# Tuning an antibody Fv against a cupin domain

The starting design was an antibody Fv modelled against a cupin type-2 domain-containing protein from Actinomycetes.

Target: MSGRYTTNLEMEGVSEGINFGAMMVTVPPGGATDGHSHESAEIWVVDRGTGYVELPNRRMTLRPGTPVEIPARTVHTAFADDAEPLVFLSLWWKRVG

Starting design: VH: EVQLQESGPSLVKPSQTLSLTCSVTGDSVTSTRWSWIRKFPGNKLEYMGYIDTSGGTFYHPSLKSRISITRDTSKNQYYLQLNSVTTEDTATYYCARQSLSYWGQGTSVTVSS VL: DIVLTQSPATLSVTPGDSVSLSCRASQSVDDLLHWYQQKSHESPRLLIKYADERLSGIPSRFSGSGSGTDFTLSINSVETEDFGMYFCQQDKTRLLTFGGGTKLEIK

The predicted pose of the binder on its target:
Amino acid sequence: MSGRYTTNLEMEGVSEGINFGAMMVTVPPGGATDGHSHESAEIWVVDRGTGYVELPNRRMTLRPGTPVEIPARTVHTAFADDAEPLVFLSLWWKRVG
Amino acid sequence: EVQLQESGPSLVKPSQTLSLTCSVTGDSVTSTRWSWIRKFPGNKLEYMGYIDTSGGTFYHPSLKSRISITRDTSKNQYYLQLNSVTTEDTATYYCARQSLSYWGQGTSVTVSS
Amino acid sequence: DIVLTQSPATLSVTPGDSVSLSCRASQSVDDLLHWYQQKSHESPRLLIKYADERLSGIPSRFSGSGSGTDFTLSINSVETEDFGMYFCQQDKTRLLTFGGGTKLEIK
């Protein structure tokens, strides 16, 4: 029940031995994603808005121009600040095989 | 616009359970984390805990044995229950949205014989 | 727990004075430090988020600075509506903590 919007993006040039994908994520003002983990790692690049991502023992600020990495198998939750939506590109990958 | 309003008793006897309600309008109680904070006499603020989008909770370690935060999504409300209160629980209690930019107006609770 | 120590406990000033309020953290909170104002009989009002980002609608005479463990809230030319309590708050971890507050009062 995160209230977020996710749009999958098409990607070209996927390297052998890894699965790549991209999605644009929008978290409504003051909203949050569900906490979850998965096999894929991610890099988040903020397009607009601010907020933070919470990992088990730390938080990282989400701002335009400052990419963050979400390691594989790490529980994470994104939170948008109240002023405007948090919009970020997620580039994710996992090894095949 | 997001609004929060606390309701509940203003006087509770020692050893009883304090039960408070936060009524939320302008947003869903499942959209983010929702918190309880209290302010003691002398202006000391204490973060008590939260309920998250999936219903998971986090509690201040000193309160963990006697606190419960729950919600009712059909009423768009979330609740604080604090068991076995003492006079040291006398405070103004606030509900607040995750970013703490939206607070309720607060409700004063006195714990007294 | 991350302890936030605010100083001074009380500032007595005349409207028009400029003041600085200090908040020191017991360990680094990066820029995850926020400032609140609370006037009598009101709930806390968020002024500054992430150490230096003023919220919309907050007068430009308020500014924040610092990172890590040392943070400052500055009020340039205090106005009569500014008197009240000021708290810093960190959310580096899930256990959010607040400073003990600085009371800004009229001299």
């Amino acid at each position: 029940m995160s209230g977020r919007y996710t749009t999958n993006l098409e990607m070209e040039g996927v390297s052998e031995g890894i699965n790549f994908g991209a999605m644009m994520v929008t978290v409504p003002p003051g909203g949050a994603t569900d906490g979850h983990s998965h096999e894929s790692a991610e890099i988040w690049v903020v397009d607009r808005g601010t907020g933070y991502v919470e990992l088990p023992n730390r938080r990282m600020t989400l701002r335009p121009g400052t990419p963050v990495e979400i390691p594989a198998r790490t529980v994470h939750t994104a939170f948008a600040d109240d002023a405007e939506p948090l919009v970020f590109l997620s580039l994710w990958w996992k090894r095949v095989g | 616009e997001v609004q929060l309003q606390e309701s509940g008793p203003s006087l509770v006897k020692p050893s009883q359970t304090l039960s408070l309600t936060c009524s939320v309008t302008g947003d869903s109680v499942t959209s983010t984390r929702w918190s309880w904070i209290r302010k003691f006499p002398g202006n000391k603020l204490e973060y008590m805990g939260y309920i998250d989008t999936s219903g998971g909770t986090f509690y201040h370690p000193s309160l963990k044995s006697r606190i419960s935060i729950t919600r009712d999504t059909s009423k768009n409300q979330y609740y604080l229950q604090l068991n076995s209160v003492t006079t040291e629980d006398t405070a103004t209690y606030y509900c607040a949205r995750q970013s703490l930019s939206y607070w309720g107006q607060g409700t004063s609770v006195t714990v007294s014989s | 727990d991350i302890v936030l120590t605010q100083s001074p406990a009380t500032l007595s000033v005349t409207p028009g004075d400029s003041v600085s309020l200090s908040c020191r953290a017991s360990q680094s909170v990066d820029d995850l430090l926020h400032w609140y104002q609370q006037k009598s009989h009101e709930s806390p009002r968020l002024l500054i988020k992430y150490a230096d980002e003023r919220l919309s609608g907050i007068p430009s005479r308020f500014s924040g600075s610092g990172s890590g463990t040392d943070f400052t809230l500055s009020i340039n030319s205090v106005e009569t509506e500014d008197f009240g309590m000021y708290f810093c708050q960190q959310d580096k971890t899930r256990l959010l903590t607040f400073g003990g507050g600085t009371k800004l009062e009229i001299k």

Every structure was computed, as was every verdict on whether binding rose, fell or held; none was measured. Residues are numbered sequentially along each chain.

The Fv lay across a charged surface of loops and strands. CDR-H1 and CDR-H2 met the target's G30–D34 loop, while heavy-chain R97, S99 and S101 converged on target D82. Heavy-chain R33 paired with target E54 and, together with heavy-chain Q98, rested against target F79. The light chain covered target R59, T61, R63 and D81.

Each trial altered the best design so far, called the incumbent, and substitutions were carried forward only when predicted binding improved.

## 1. Heavy-chain T53→H / light-chain K49→L

Heavy-chain T53, in CDR-H2, touched target A32 and hydrogen-bonded to target D34, while light-chain K49, in the framework, formed a salt bridge with target D81. Against the incumbent, the pair was predicted to lose heavily on binding. The variant could not be placed reliably on the target. Disrupting either polar contact could have been responsible.

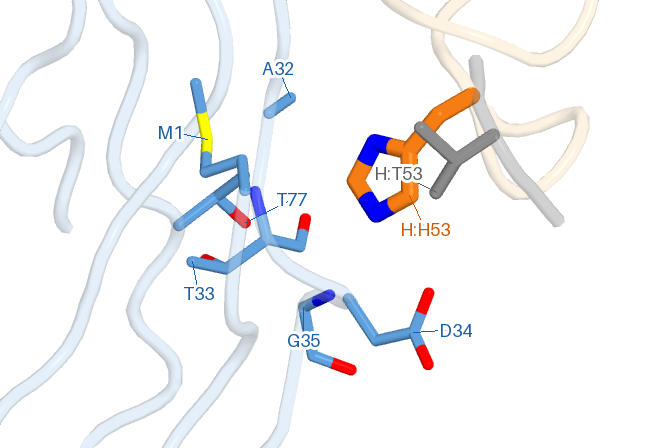
Heavy-chain T53→H near target A32, T33 and D34, with the old side chain gray, the new one orange and target residues blue. Only one of the repeated predictions is pictured each time, with dashes for its possible hydrogen bonds; the discussion ignores those that don't recur across predictions.

## 2. Heavy-chain S31→N / light-chain D91→E

Heavy-chain S31, in CDR-H1, shared a backbone hydrogen bond with target A32. Light-chain D91, in CDR-L3, lay against target R59, holding it by a salt bridge and a backbone hydrogen bond. The binder with both substitutions was predicted to underperform the incumbent. Each lengthened a polar side chain, but no dependable binding arrangement emerged to show which did the harm.

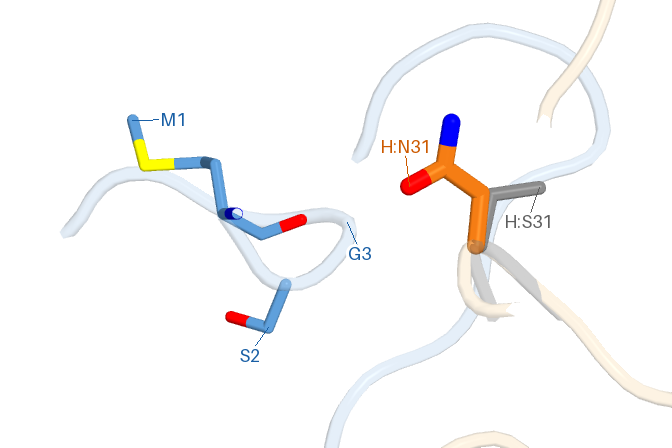
Heavy-chain S31→N, shown with target M1, S2 and G3.

## 3. Heavy-chain T32→Y

Heavy-chain T32, in CDR-H1, hydrogen-bonded to the backbone of target G30 and nestled against target G31. With tyrosine there, computed binding went down sharply. The modelled complex was too uncertain to supply new contacts. Glycines allow a close approach, so a space suited to threonine may have left no room for an aromatic ring.

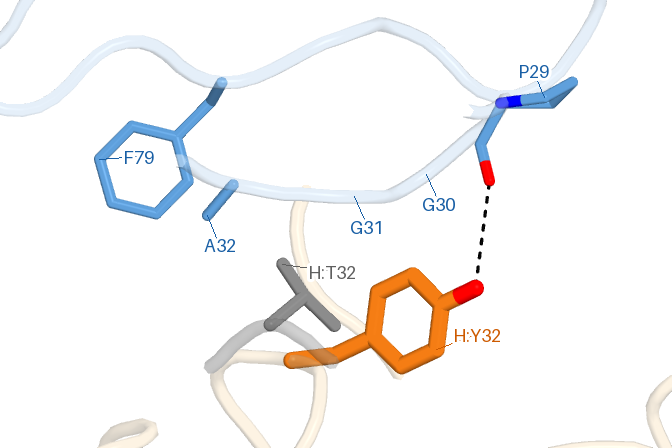
Heavy-chain T32→Y beside target G30, G31 and F79.

## 4. Heavy-chain S54→R

Heavy-chain S54, in CDR-H2, only grazed target D34. Against the incumbent, arginine was predicted to tie on binding. It lay along target D34, formed a salt bridge with it and hydrogen-bonded to the backbone of target G35. The cost of desolvating and ordering a long side chain may have cancelled these gains.

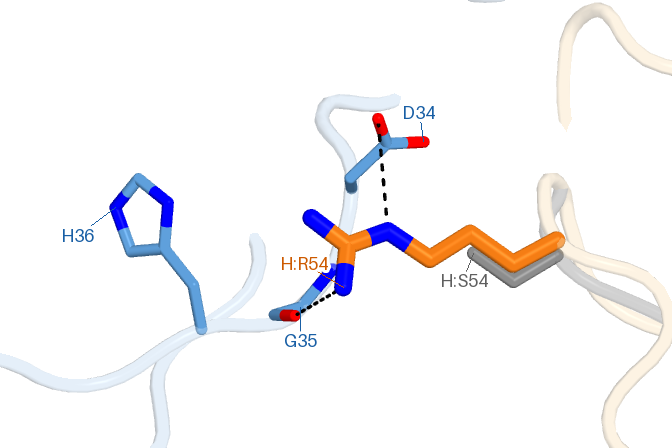
Heavy-chain S54→R near target D34, G35 and H36.

## 5. Heavy-chain Y50→F

Heavy-chain Y50, also in CDR-H2, made marginal contact with target E54. The binder with phenylalanine was expected to match the incumbent. The new ring had no persistent contact with the target, and the tie suggested that the tyrosine hydroxyl had contributed little.

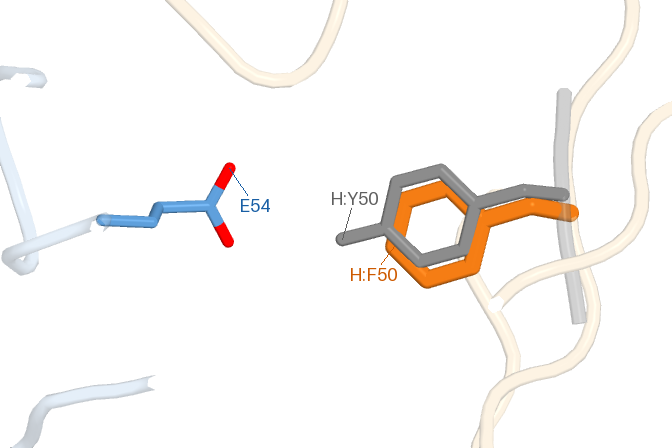
Heavy-chain Y50→F, shown with target E54.

## 6. Light-chain D91→Q

This substitution removed the charge through which light-chain D91 paired with target R59. With glutamine in place, predicted binding stayed put, so aspartate remained.

Glutamine kept the backbone hydrogen bond to target R59 and touched target Y52. Elsewhere, light-chain D52 gained a salt bridge with target R63, and light-chain K49 and Y50 settled against target D81 and G51, respectively. These additions plausibly offset the lost ion pair.

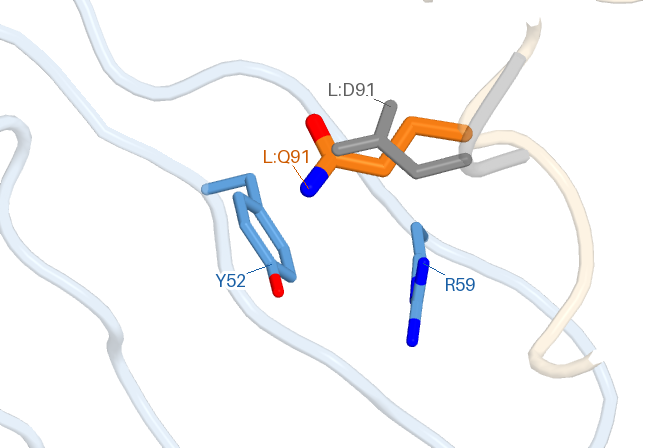
Light-chain D91→Q beside target Y52 and R59.

## 7. Light-chain K92→Y

Light-chain K92, in CDR-L3, scarcely reached target R58 and R59. Against the incumbent, tyrosine was predicted to win on binding, and it was carried forward.

It rested on target R58 and shared a backbone hydrogen bond with target R59. Light-chain D30 also gained a salt bridge with target R58, although light-chain R94 lost its packing against target E54. An aromatic ring offers arginine a broad, flat face, which probably helped seat the loop along the target strand.

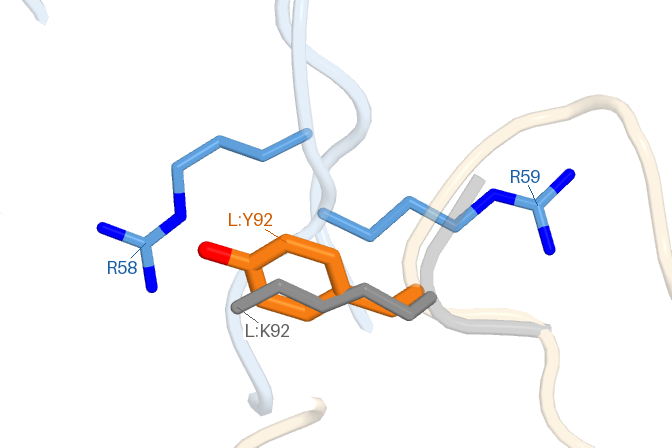
Light-chain K92→Y next to target R58 and R59.

## 8. Light-chain R94→Y

In the new incumbent, light-chain R94 of CDR-L3 formed a salt bridge with target E54. The binder with tyrosine here was predicted to fall short of the incumbent. The ring leaned on target E54, and heavy-chain Q98 gained packing against target Y52, but these contacts apparently could not replace a positive charge facing the carboxylate.

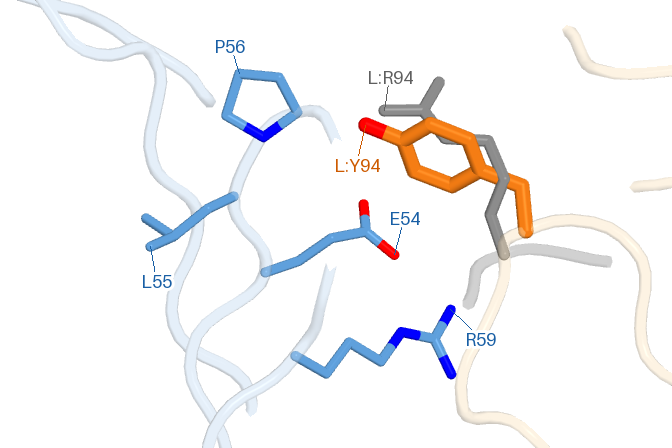
Light-chain R94→Y near target E54, L55, P56 and R59.

## 9. Heavy-chain S31→R

Heavy-chain S31 still met target A32 backbone to backbone. On the switch to arginine, computed binding went up, and this variant became the incumbent.

Heavy-chain R31 hydrogen-bonded to the backbone of target P29 instead, while heavy-chain R97 lost its contacts with target G30. Arginine's reach may have afforded a better hold on the loop, though this exchange of contacts did not clearly explain the gain.

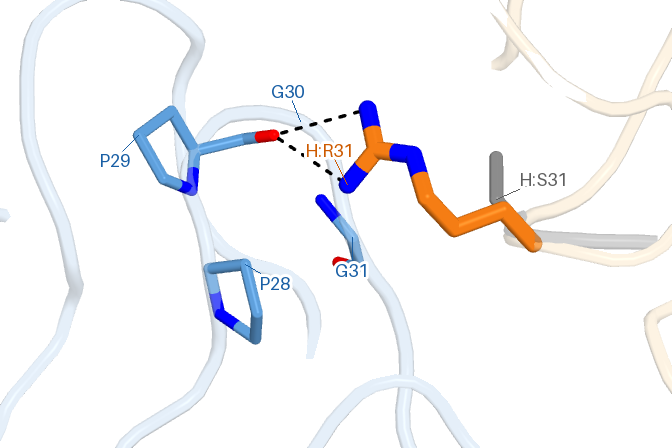
Heavy-chain S31→R alongside target P28, P29, G30 and G31.

## 10. Heavy-chain T53→R

Heavy-chain T53 was hydrogen-bonded to target D34. Against the incumbent, arginine came out level in predicted binding and was set aside.

It formed a salt bridge with target D34, touched target A32 and hydrogen-bonded to the backbone of target M1. The salt bridge between light-chain R94 and target E54, absent from the incumbent's model, also returned. As at heavy-chain position 54, the added contacts may only have repaid the cost of immobilizing an arginine.

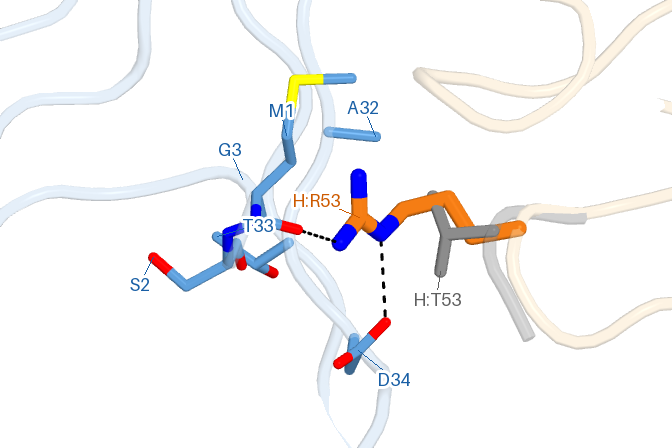
Heavy-chain T53→R near target M1, A32 and D34.

## 11. Light-chain Y92→D

Light-chain Y92 lay against target R58, its backbone bonded to that of target R59. The binder with aspartate was predicted to trail the incumbent by a wide margin.

Aspartate made only glancing contact with either arginine. Light-chain D30 lost its salt bridge with target R58, and light-chain Y50 came away from target T61. Since tyrosine had outperformed both lysine and aspartate, the position seemed to depend more on packing surface than on charge.

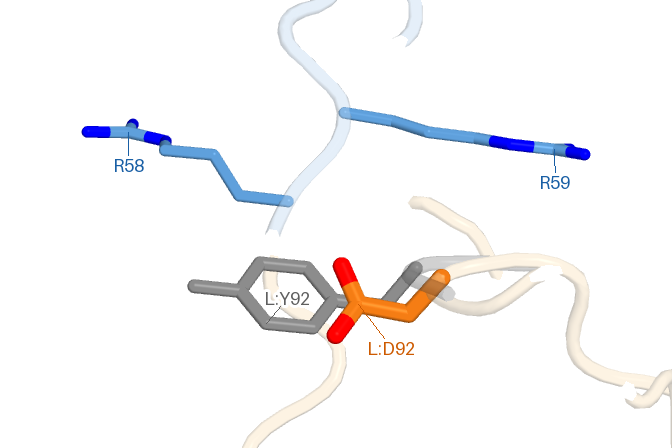
Light-chain Y92→D next to target R58 and R59.

## 12. Light-chain Y50→L

Light-chain Y50, in CDR-L2, contacted target T61 and D81 and hydrogen-bonded to the latter. With leucine there, modelled binding held steady. Leucine retained only the contact with target T61, suggesting that the tyrosine's interactions with target D81 were dispensable, perhaps because light-chain K49 also engaged that acid.

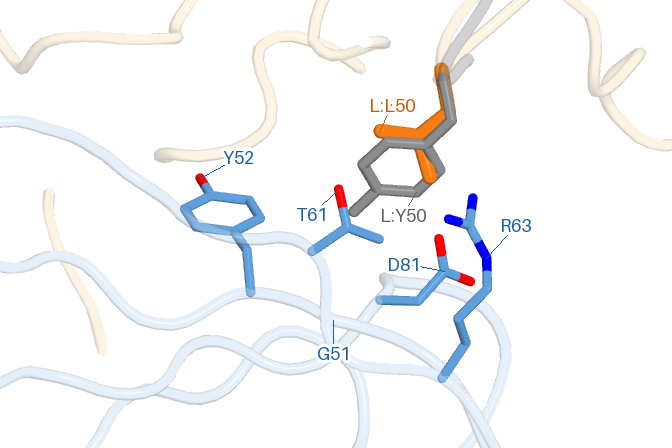
Light-chain Y50→L among target G51, T61, R63 and D81.

## 13. Light-chain L32→S

Light-chain L32, in CDR-L1, pressed against target R59. Against the incumbent, serine was predicted to lose badly on binding. It made no lasting contact with the target. Arginine has a nonpolar stem beneath its charged tip, and serine was probably too small and polar to cover it as leucine could.

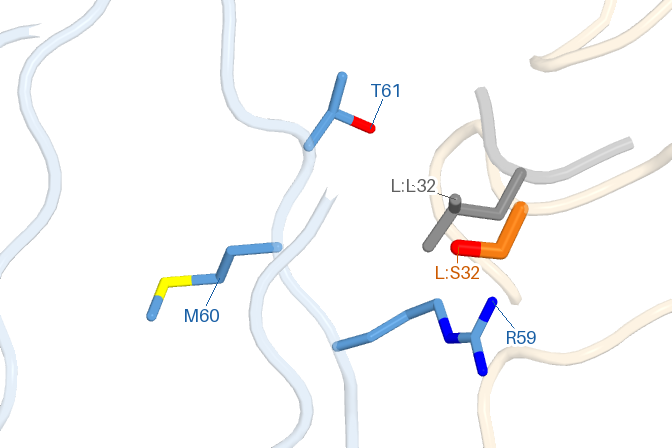
Light-chain L32→S near target R59, M60 and T61.

## 14. Heavy-chain T53→R / light-chain L96→D

Heavy-chain T53 still hydrogen-bonded to target D34, while light-chain L96, in CDR-L3, merely brushed target R59. The binder with both substitutions was predicted to outbind the incumbent, and both were kept.

Heavy-chain R53 again bonded to target D34 and the M1 backbone, and lay across target A32 and T33. Light-chain D96 formed a salt bridge with target R59. Further links joined heavy-chain R31 to target G30, light-chain D52 to target R63 and light-chain T93 to target R59, while heavy-chain S99 released target D82.

Because heavy-chain T53→R alone had tied on this same background, the new aspartate probably made the difference, though it may have needed the arginine alongside it.

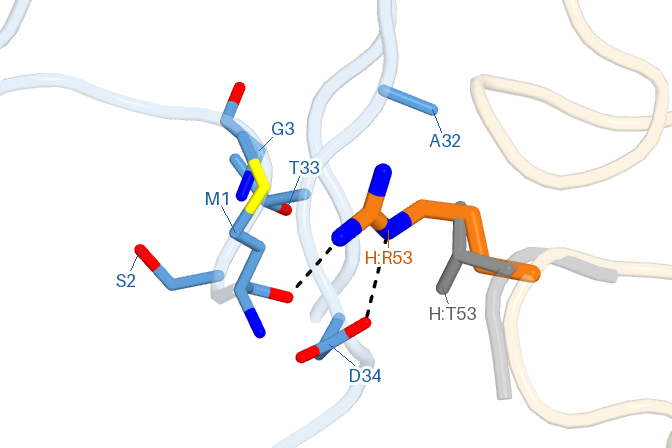
Heavy-chain T53→R with target M1, A32, T33 and D34.

## 15. Heavy-chain R97→Y / light-chain D96→G

Both original residues formed salt bridges: heavy-chain R97, in CDR-H3, with target D82, and light-chain D96 with target R59. With the two replaced, predicted binding fell steeply.

Tyrosine touched target G30 and D82 and hydrogen-bonded to the former's backbone, whereas glycine made no stable contact. Other hydrogen bonds shifted across the interface. Removing the ion pairs likely outweighed any gains, but the trial could not divide the loss between the substitutions.

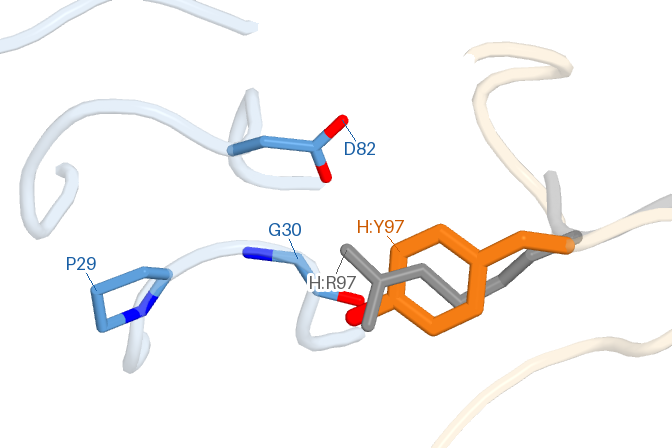
Heavy-chain R97→Y near target P29, G30 and D82.

## 16. Light-chain D91→Q

By now, light-chain D91 held target R59 only through a backbone hydrogen bond. With glutamine substituted, computed binding rose, and the change was kept.

That bond persisted, while heavy-chain T32 regained its hydrogen bond to the backbone of target G30, as did heavy-chain S99 to target D82. In trial 6, the same substitution had sacrificed a salt bridge. Here light-chain D96 already supplied one, so neutralizing position 91 may have relieved repulsion between neighboring acids at little cost.

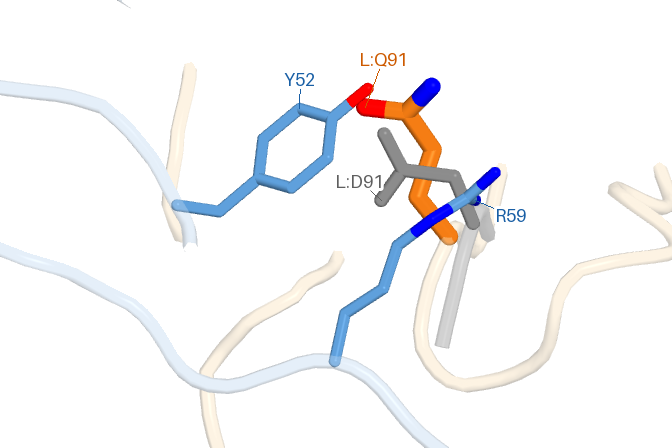
Light-chain D91→Q, shown with target Y52 and R59.

## The final design and what the target wants

The best design overall: VH: EVQLQESGPSLVKPSQTLSLTCSVTGDSVTRTRWSWIRKFPGNKLEYMGYIDRSGGTFYHPSLKSRISITRDTSKNQYYLQLNSVTTEDTATYYCARQSLSYWGQGTSVTVSS VL: DIVLTQSPATLSVTPGDSVSLSCRASQSVDDLLHWYQQKSHESPRLLIKYADERLSGIPSRFSGSGSGTDFTLSINSVETEDFGMYFCQQQYTRLDTFGGGTKLEIK

It carried heavy-chain S31→R / T53→R and light-chain D91→Q / K92→Y / L96→D. Its predicted binding was far better than that of the starting design, and its interface was modelled with confidence.

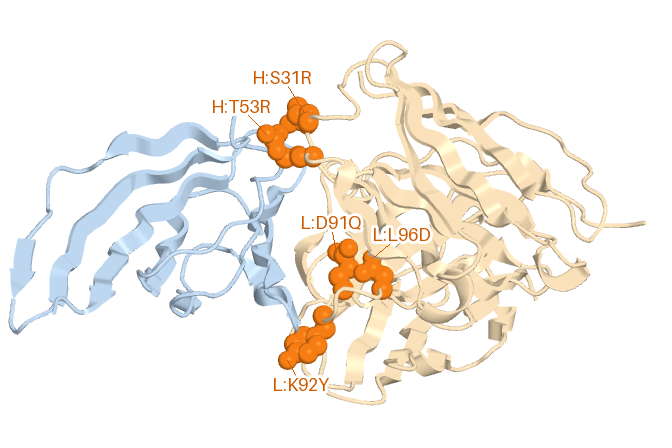
The final complex, with the target pale blue, the binder pale orange and side chains differing from the start as orange spheres.

Around target R58 and R59, the predictions favored a mixture of packing and well-placed charge. The light chain did best with leucine at 32, an aromatic ring at 92 and an acid at 96, plus neutral glutamine at 91 once that acid was present.

Facing the target's acids, the favored design kept basic residues: heavy-chain R33 and light-chain R94 at target E54, light-chain K49 at target D81, and heavy-chain R97 at target D82. Of these, only light-chain R94 was tested alone. Along the target's P29–D34 loop, the predictions preferred a long arginine at heavy-chain 31 and a compact threonine at heavy-chain 32. Arginine at heavy-chain 53 or 54 added contacts without improving predicted binding by itself, and position 50 of each chain tolerated the nonpolar replacement tried.

The predictions argued against a bulky ring at heavy-chain 32, a small polar residue at light-chain 32, an acid at light-chain 92 and trading the charge at light-chain 94 for tyrosine.